# Mutating a minibinder against a flavin reductase-like protein

The target is a flavin reductase-like domain-containing protein from Alphaproteobacteria.

Target sequence: MEHVVCDPRLLRNAFGRFATGVTVVTTGTADGPVAITANSFSSVSLDPPLVLWSIGRHSRRFEAFANSAHYAIHVLAEDQIDLCWRFSKSGTDFADLDLSWSEHGVPLLPRALARFECSVADRFPAGDHMILLGRVLELQTQEGLPLLFAGGKSRAQEAS

Starting binder sequence: MSEREQIKELLKDEDDREYFKEVIKRYLEGNEPEDEDGDVEFMIMYIMYKVPDLDEDEMEDFLKKMLAIINQ

A model of the two together, with the target as the first chain:
């Protein structure tokens, strides 16, 4: 019996009150590239340069990220809702994307507001998720407005 | 655009239709395993982006209508 929260829907609703950006996280595997749409990104440290995100232990994509030493986090722009949907729906639908590849075999999407190429610094079991702490090896940024996630909503920012 | 036309537009791609079917069922049943990879929440976000006049309070009824059309 849960002493604080009895209904996971209530907890998910409460989580959704905290607005986040949206990311696509990618890694390379022996069976090809894998990606996942996620909103669990957080900055951690400037020195050393650390970020984190988390993946569900029951995700069909869990083993791809749990077993990889490198990955890339792509912060999505407001006009990338279709990319968000693509990798929410499928972890392997890279057809017709103009990929490049890191020196560690990580697939890189061609456009993102920020792209963090990471090595795994540590992994932490966290209930039904695993937290991946990443050390940033390479960083690129581009101009634009972020794709926002708030309570299950996508919010394009108004043009200024 | 009418609600029915909005639903038809969302469902025009067959792969999307099958994915919507699976995820909407999980949402509506309420006793499915934990939402894998945030599928339900990203689906809701995508729908609200494509149907910007849809209020959060109307989402459950909208999803029921989508599922009914998928199952025809």

All structures and binding effects here are computed rather than measured.

## Phe42 to Ser and Met45 to Asn

Mutating binder Phe42 to Ser and Met45 to Asn greatly weakens predicted affinity. In helix 3, Phe42 nestles among target Thr37, Ala38, Cys84, Ser88 and Phe149, whereas serine only hydrogen-bonds to Ser88. Asn45 keeps target Phe149 but loses Val22. Small polar groups probably leave this largely nonpolar surface poorly covered. The starting binder remains the parent sequence, the best design so far, on which each new variant is built.

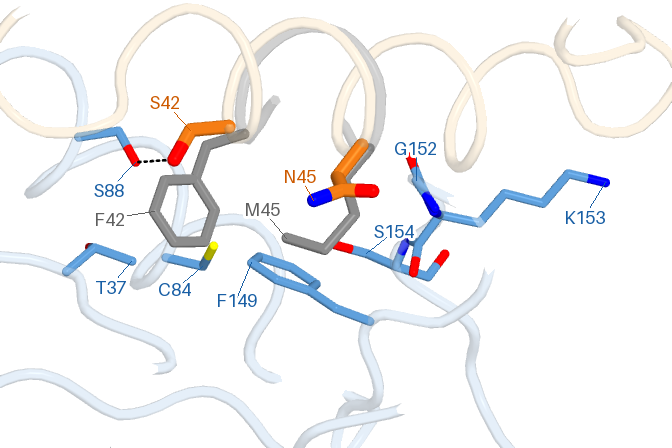
Phe42 to Ser and Met45 to Asn, with old side chains gray, new ones orange, and target residues, including Cys84, Ser88 and Phe149, blue. Here and below, any dashes link polar atoms that lie close in one sampled model; the text follows the consensus of the predictions, so the two can differ.

## Glu41 to Trp and Tyr46 to Glu

Introducing Glu41 to Trp and Tyr46 to Glu sharply decreases predicted affinity. In the parent sequence, Glu41 lies against target Arg12 and Phe149, and Tyr46 against target Ile81 and Trp85. The variant cannot be placed reliably, so its contacts offer no explanation.

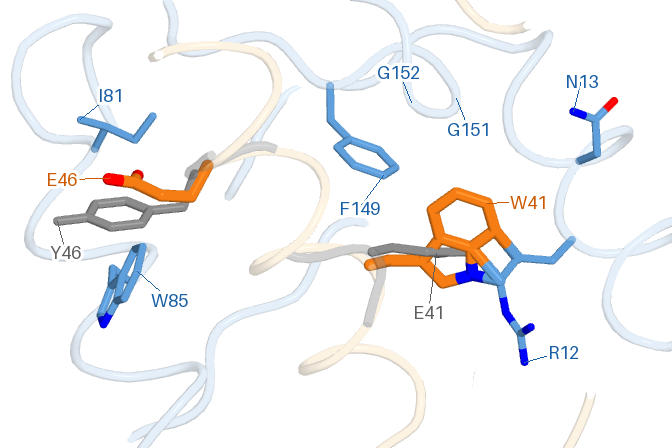
Glu41 to Trp and Tyr46 to Glu, with target Arg12, Ile81, Trp85 and Phe149.

## Glu29 to Asp and Asp37 to Gln

Glu29 to Asp with Asp37 to Gln is predicted to leave binding about as strong as before. Position 29 has no lasting target contact either way. Loop residue 37 trades a salt bridge with target Arg61 and a hydrogen bond to Ser59 for hydrogen bonds to the target backbone at Ser54 and Gly56, perhaps an even exchange. Neither mutation is kept.

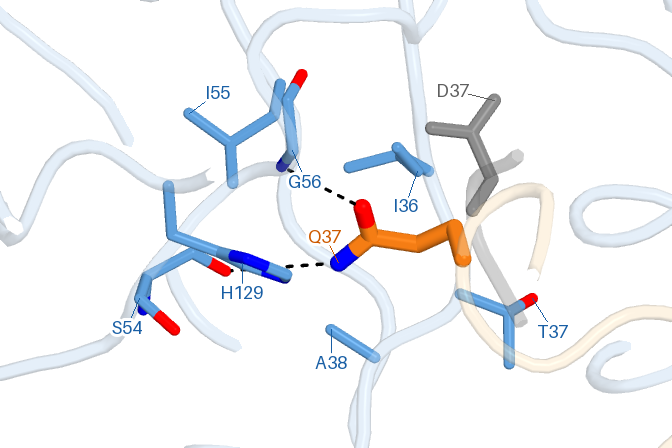
Asp37 to Gln, with target Ile36, Ser54, Ile55 and Gly56.

## Asp39 to Asn, Glu41 to Gly and Tyr49 to His

With Asp39 to Asn, Glu41 to Gly and Tyr49 to His, all in helix 3, the variant's predicted affinity increases. Position 39 still grazes target Ser88, and position 49 still meets target Ile81. Gly41 gives up target Arg12 and most of the contact with Phe149. These contacts do not explain the gain. All three mutations enter the parent sequence.

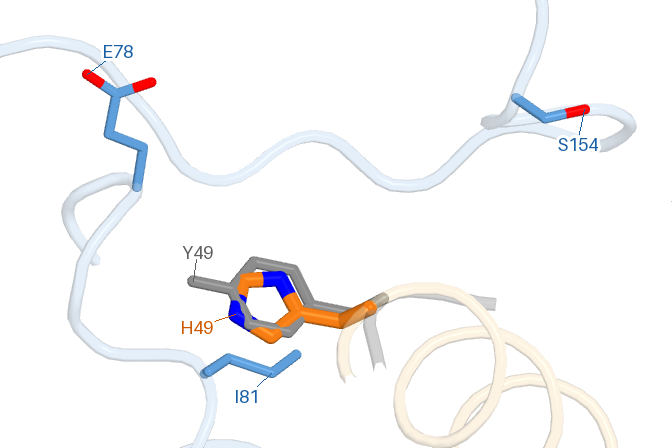
Tyr49 to His, with target Glu78, Ile81 and Ser154.

## Glu36 to Lys and Met45 to Val

With the parent sequence as the baseline, Glu36 to Lys plus Met45 to Val lowers computed affinity. Loop position 36 stays against target His58. Met45 spans target Val22, Ile81, Phe149 and Lys153, but valine reaches only Phe149, suggesting that this position needs length as well as hydrophobicity.

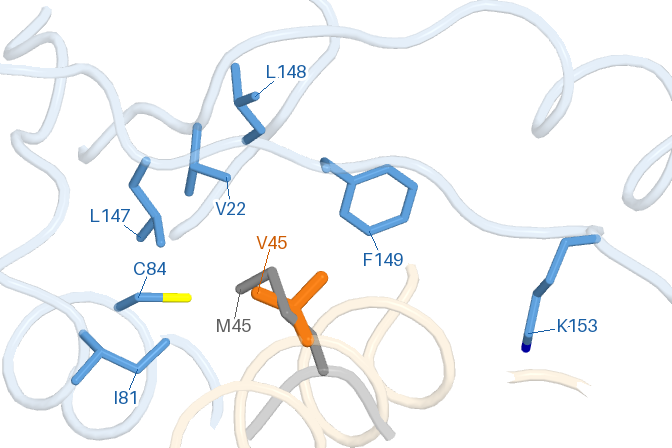
Met45 to Val, with target Val22, Ile81, Phe149 and Lys153.

## Asp16 to Leu and Met43 to Val

Asp16 to Leu with Met43 to Val weakens predicted affinity considerably. Both positions still touch target Trp85, but leucine cannot replace Asp16's hydrogen bond to that residue or its salt bridge with target Lys89. Losing this polar anchor in helix 2 is a plausible cause, though Val43 may contribute.

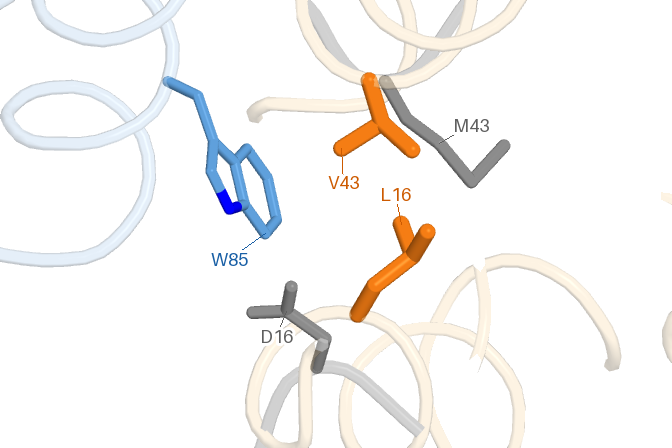
Asp16 to Leu and Met43 to Val, with target Trp85 and the old binder overlaid on the new pose.

## Tyr19 to Trp and Asp35 to Glu

Introducing Tyr19 to Trp and Asp35 to Glu greatly decreases modelled affinity. In helix 2, Trp19 keeps target Trp85 and Lys89 but lacks tyrosine's hydrogen bonds to Ser88. In the loop, Glu35 meets target Ser59, while Asp37 loses its hydrogen bond there and pairs with target Arg60. Either the bulkier ring or the altered loop could be responsible.

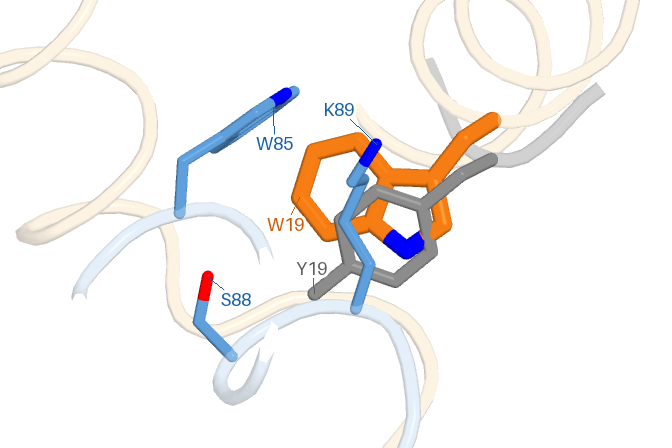
Tyr19 to Trp, with target Trp85, Ser88 and Lys89.

## Glu36 to Asn and Met45 to Tyr

Glu36 to Asn with Met45 to Tyr is expected to make binding much weaker. Asn36 only skims target His58 and its surroundings. Tyr45 gains target Leu147 and a hydrogen bond to the Leu148 backbone, but loses Val22 and Lys153. A rigid ring may fit here less well than flexible methionine, despite the new bond.

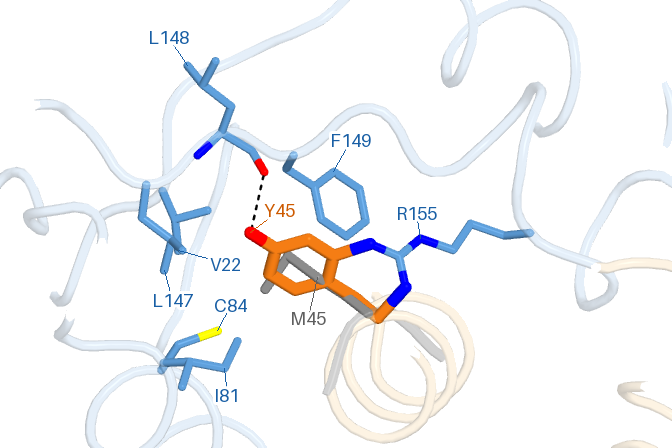
Met45 to Tyr, with target Val22, Ile81, Leu147, Leu148 and Phe149.

## Glu32 to Asn and Glu56 to Phe

With Glu32 to Asn and Glu56 to Phe, the variant's predicted affinity decreases. Loop residue 32 lets go of target Arg9, while position 56 in helix 4 moves from brushing target Gly151 to resting on Gly152. Removing a negative charge beside arginine may cost more than the ring returns.

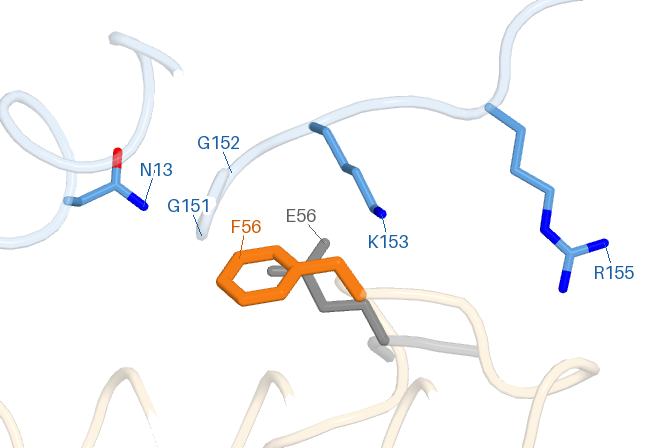
Glu56 to Phe, with target Gly151, Gly152 and Lys153.

## Asp16 to Val and Glu34 to Tyr

Relative to the parent sequence, Asp16 to Val plus Glu34 to Tyr lowers computed affinity steeply. The modelled complex is too uncertain to interpret. Glu34 has no stable target contact to lose, so suspicion falls on the removal of Asp16's bonds to target Trp85 and Lys89.

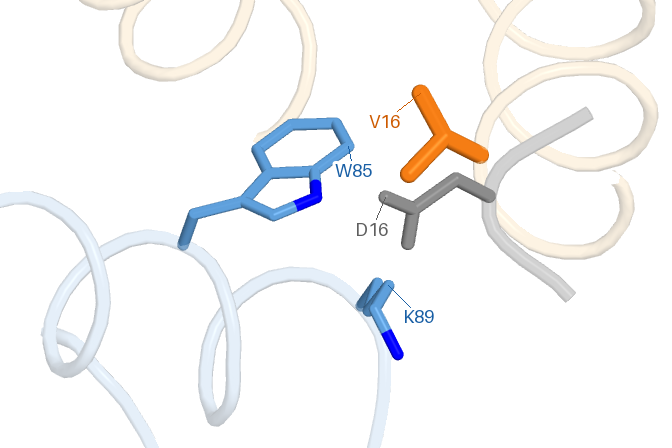
Asp16 to Val, with target Trp85 and Lys89.

## Glu36 to Val and Asn39 to Asp

Glu36 to Val with Asn39 to Asp weakens predicted affinity. Val36 loses touch with target His58, while the restored Asp39 grazes target Ser88 just as asparagine does. The lost loop contact and the returning charge are both possible causes.

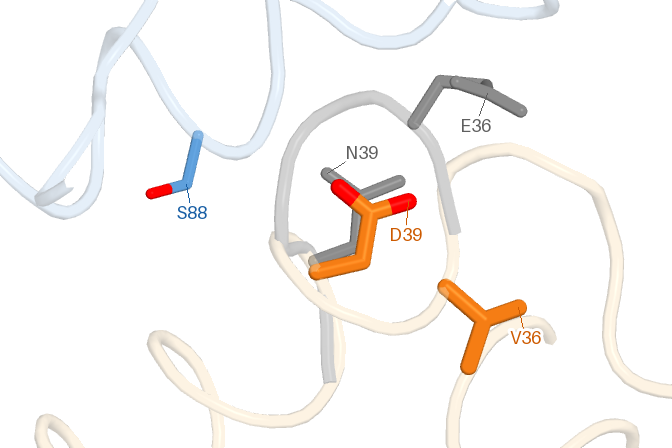
Glu36 to Val and Asn39 to Asp, with target Ser88 and the old binder overlaid on the new pose.

## Phe20 to Leu, Lys50 to Tyr and Glu56 to Gly

Introducing Phe20 to Leu, Lys50 to Tyr and Glu56 to Gly sharply decreases predicted affinity. Tyr50 touches target Ile81 but replaces a salt bridge to target Asp82 with a hydrogen bond. Leu20 still meets target Trp85, and position 56 stays marginal. The lost charge pair, lost aromatic ring and helix-loosening glycine could each matter.

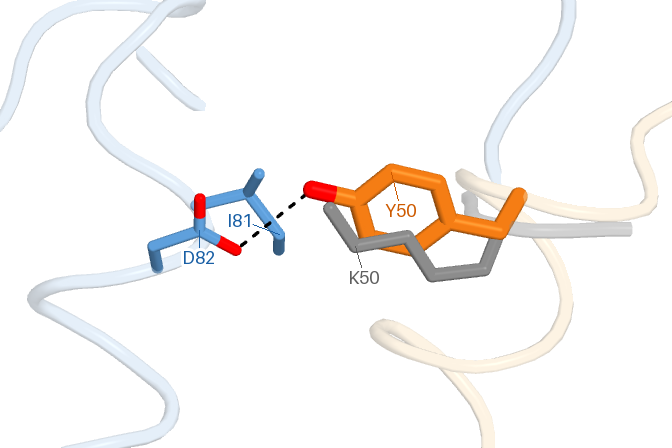
Lys50 to Tyr, with target Ile81 and Asp82.

## Glu34 to Arg and Tyr46 to Lys

Glu34 to Arg with Tyr46 to Lys is predicted to make binding far weaker. Arg34 merely brushes target His58. Lys46 keeps target Trp85, loses Ile81 and forms a salt bridge with Asp82, while binder Lys50 loses its own. The variant apparently sacrifices aromatic packing only to relocate a charge pair.

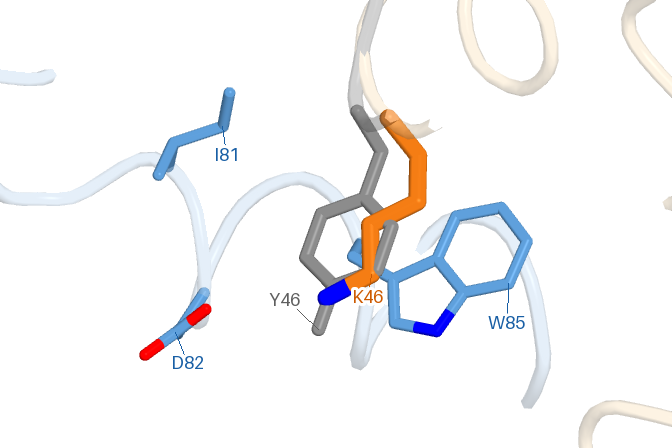
Tyr46 to Lys, with target Ile81, Asp82 and Trp85.

## Tyr19 to Phe and Glu36 to Pro

With Tyr19 to Phe and Glu36 to Pro, the variant's computed affinity increases. Phe19 lies against target Trp85, Ser88 and Lys89, so tyrosine's hydrogen bonds appear dispensable. Target Ser88 also gains contact with binder Asn39 and loses it with Phe42. Pro36 keeps target His58, adds Ser59 and may stiffen the loop. Both mutations join the parent sequence, their separate effects unknown.

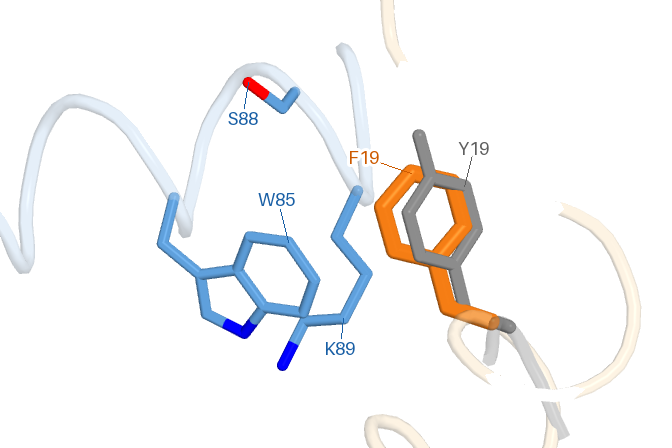
Tyr19 to Phe, with target Trp85, Ser88 and Lys89.

## Phe20 to Leu and Pro36 to Ala

Against the updated parent sequence, Phe20 to Leu plus Pro36 to Ala greatly lowers predicted affinity. Ala36 keeps target Ser59 but loses His58, and binder Phe19 and Asn39 slip off target Ser88. Leu20 still touches target Trp85, yet both variants carrying it fare badly, hinting that an aromatic ring suits this position better.

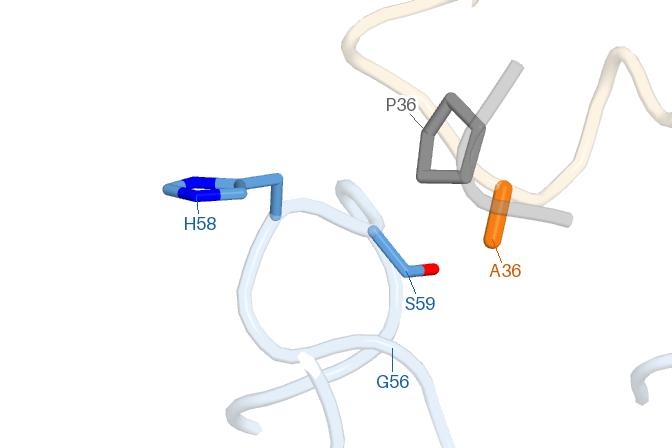
Pro36 to Ala, with target Gly56, His58 and Ser59.

## Val23 to Leu and Tyr27 to His

Val23 to Leu with Tyr27 to His improves predicted affinity. Neither original helix 2 residue consistently reaches the target. The longer Leu23 now meets target Trp85, while His27 grazes target Arg9. Fuller burial of the tryptophan is a plausible reason, though neither mutation is tested alone. Both are carried forward.

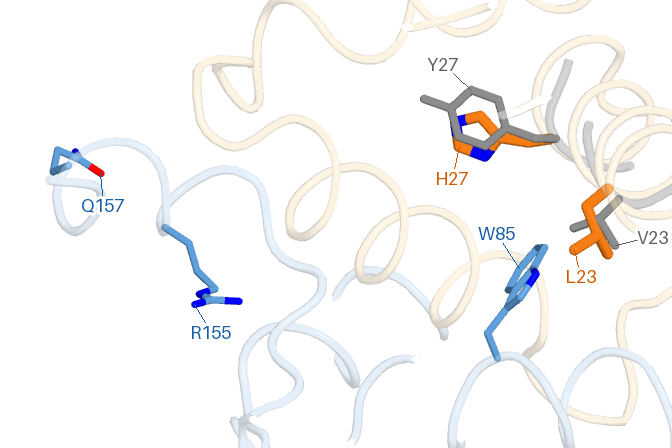
Val23 to Leu and Tyr27 to His, with target Trp85, Arg155 and Gln157.

## Ile44 to Phe and Glu60 to Asp

Introducing Ile44 to Phe and Glu60 to Asp leaves modelled affinity essentially unchanged. These positions, in helices 3 and 4, make no lasting target contact before or after. New contacts elsewhere, including binder Met45 with target Cys84, bring no evident benefit, and the parent sequence stands.

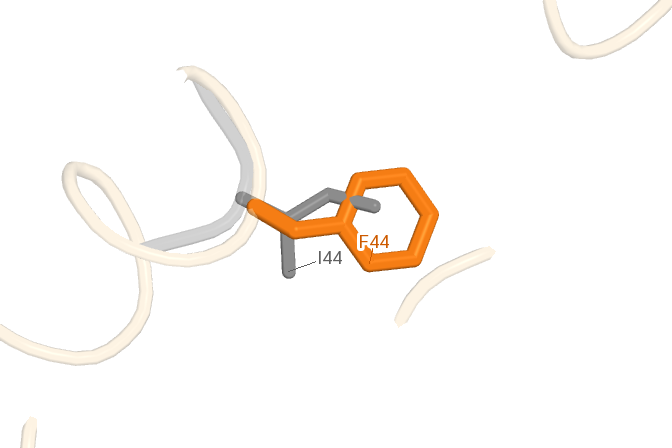
Ile44 to Phe, with no target residue close enough to draw.

## Arg26 to Lys and Glu56 to Tyr

Arg26 to Lys with Glu56 to Tyr is expected to leave binding about equally strong. Position 26 in helix 2 loses a faint contact with target Arg9, and Tyr56 settles against target Gly152 and Lys153. Extra packing at this edge seems to add little, and neither mutation is kept.

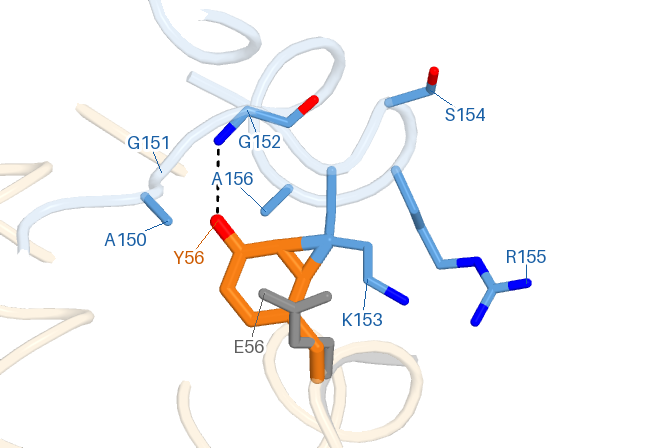
Glu56 to Tyr, with target Gly152, Lys153, Ser154 and Arg155.

## What this target wants from a binder

The best design carries Tyr19 to Phe, Val23 to Leu, Tyr27 to His, Glu36 to Pro, Asp39 to Asn, Glu41 to Gly and Tyr49 to His. Its interface is confidently modelled, and it is predicted to bind far better than the starting binder.

Final sequence: MSEREQIKELLKDEDDREFFKELIKRHLEGNEPEDPDGNVGFMIMYIMHKVPDLDEDEMEDFLKKMLAIINQ

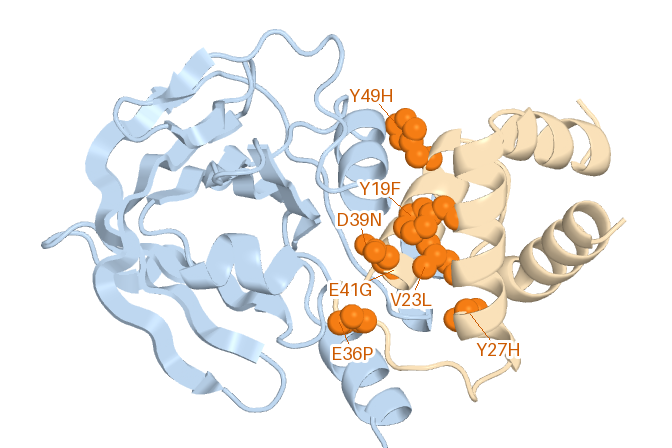
The final complex, with the target pale blue, the binder pale orange and side chains that differ from the start as orange spheres.

Because mutations come in groups, preferences at single positions are inferences. The predictions favor surrounding target Trp85 with nonpolar and aromatic side chains: binder Phe19, Phe20, Leu23, Met43 and Tyr46. Alongside, they favor an aromatic Phe42 against target Thr37, Ala38, Cys84 and Phe149, and a long, flexible Met45 across target Val22, Ile81 and Phe149.

Around this core, they favor complementary charges, with binder Asp16 facing target Lys89 and binder Lys50 facing target Asp82. In the binder's loop, they favor Pro36 against target His58 and Ser59.

They disfavor small polar residues at binder positions 42 and 45, valine or tyrosine at 45, a charge at 46, nonpolar replacements at 16, tryptophan at 19 and leucine at 20. Added contacts at the rim, as at position 56, bring no clear predicted gain.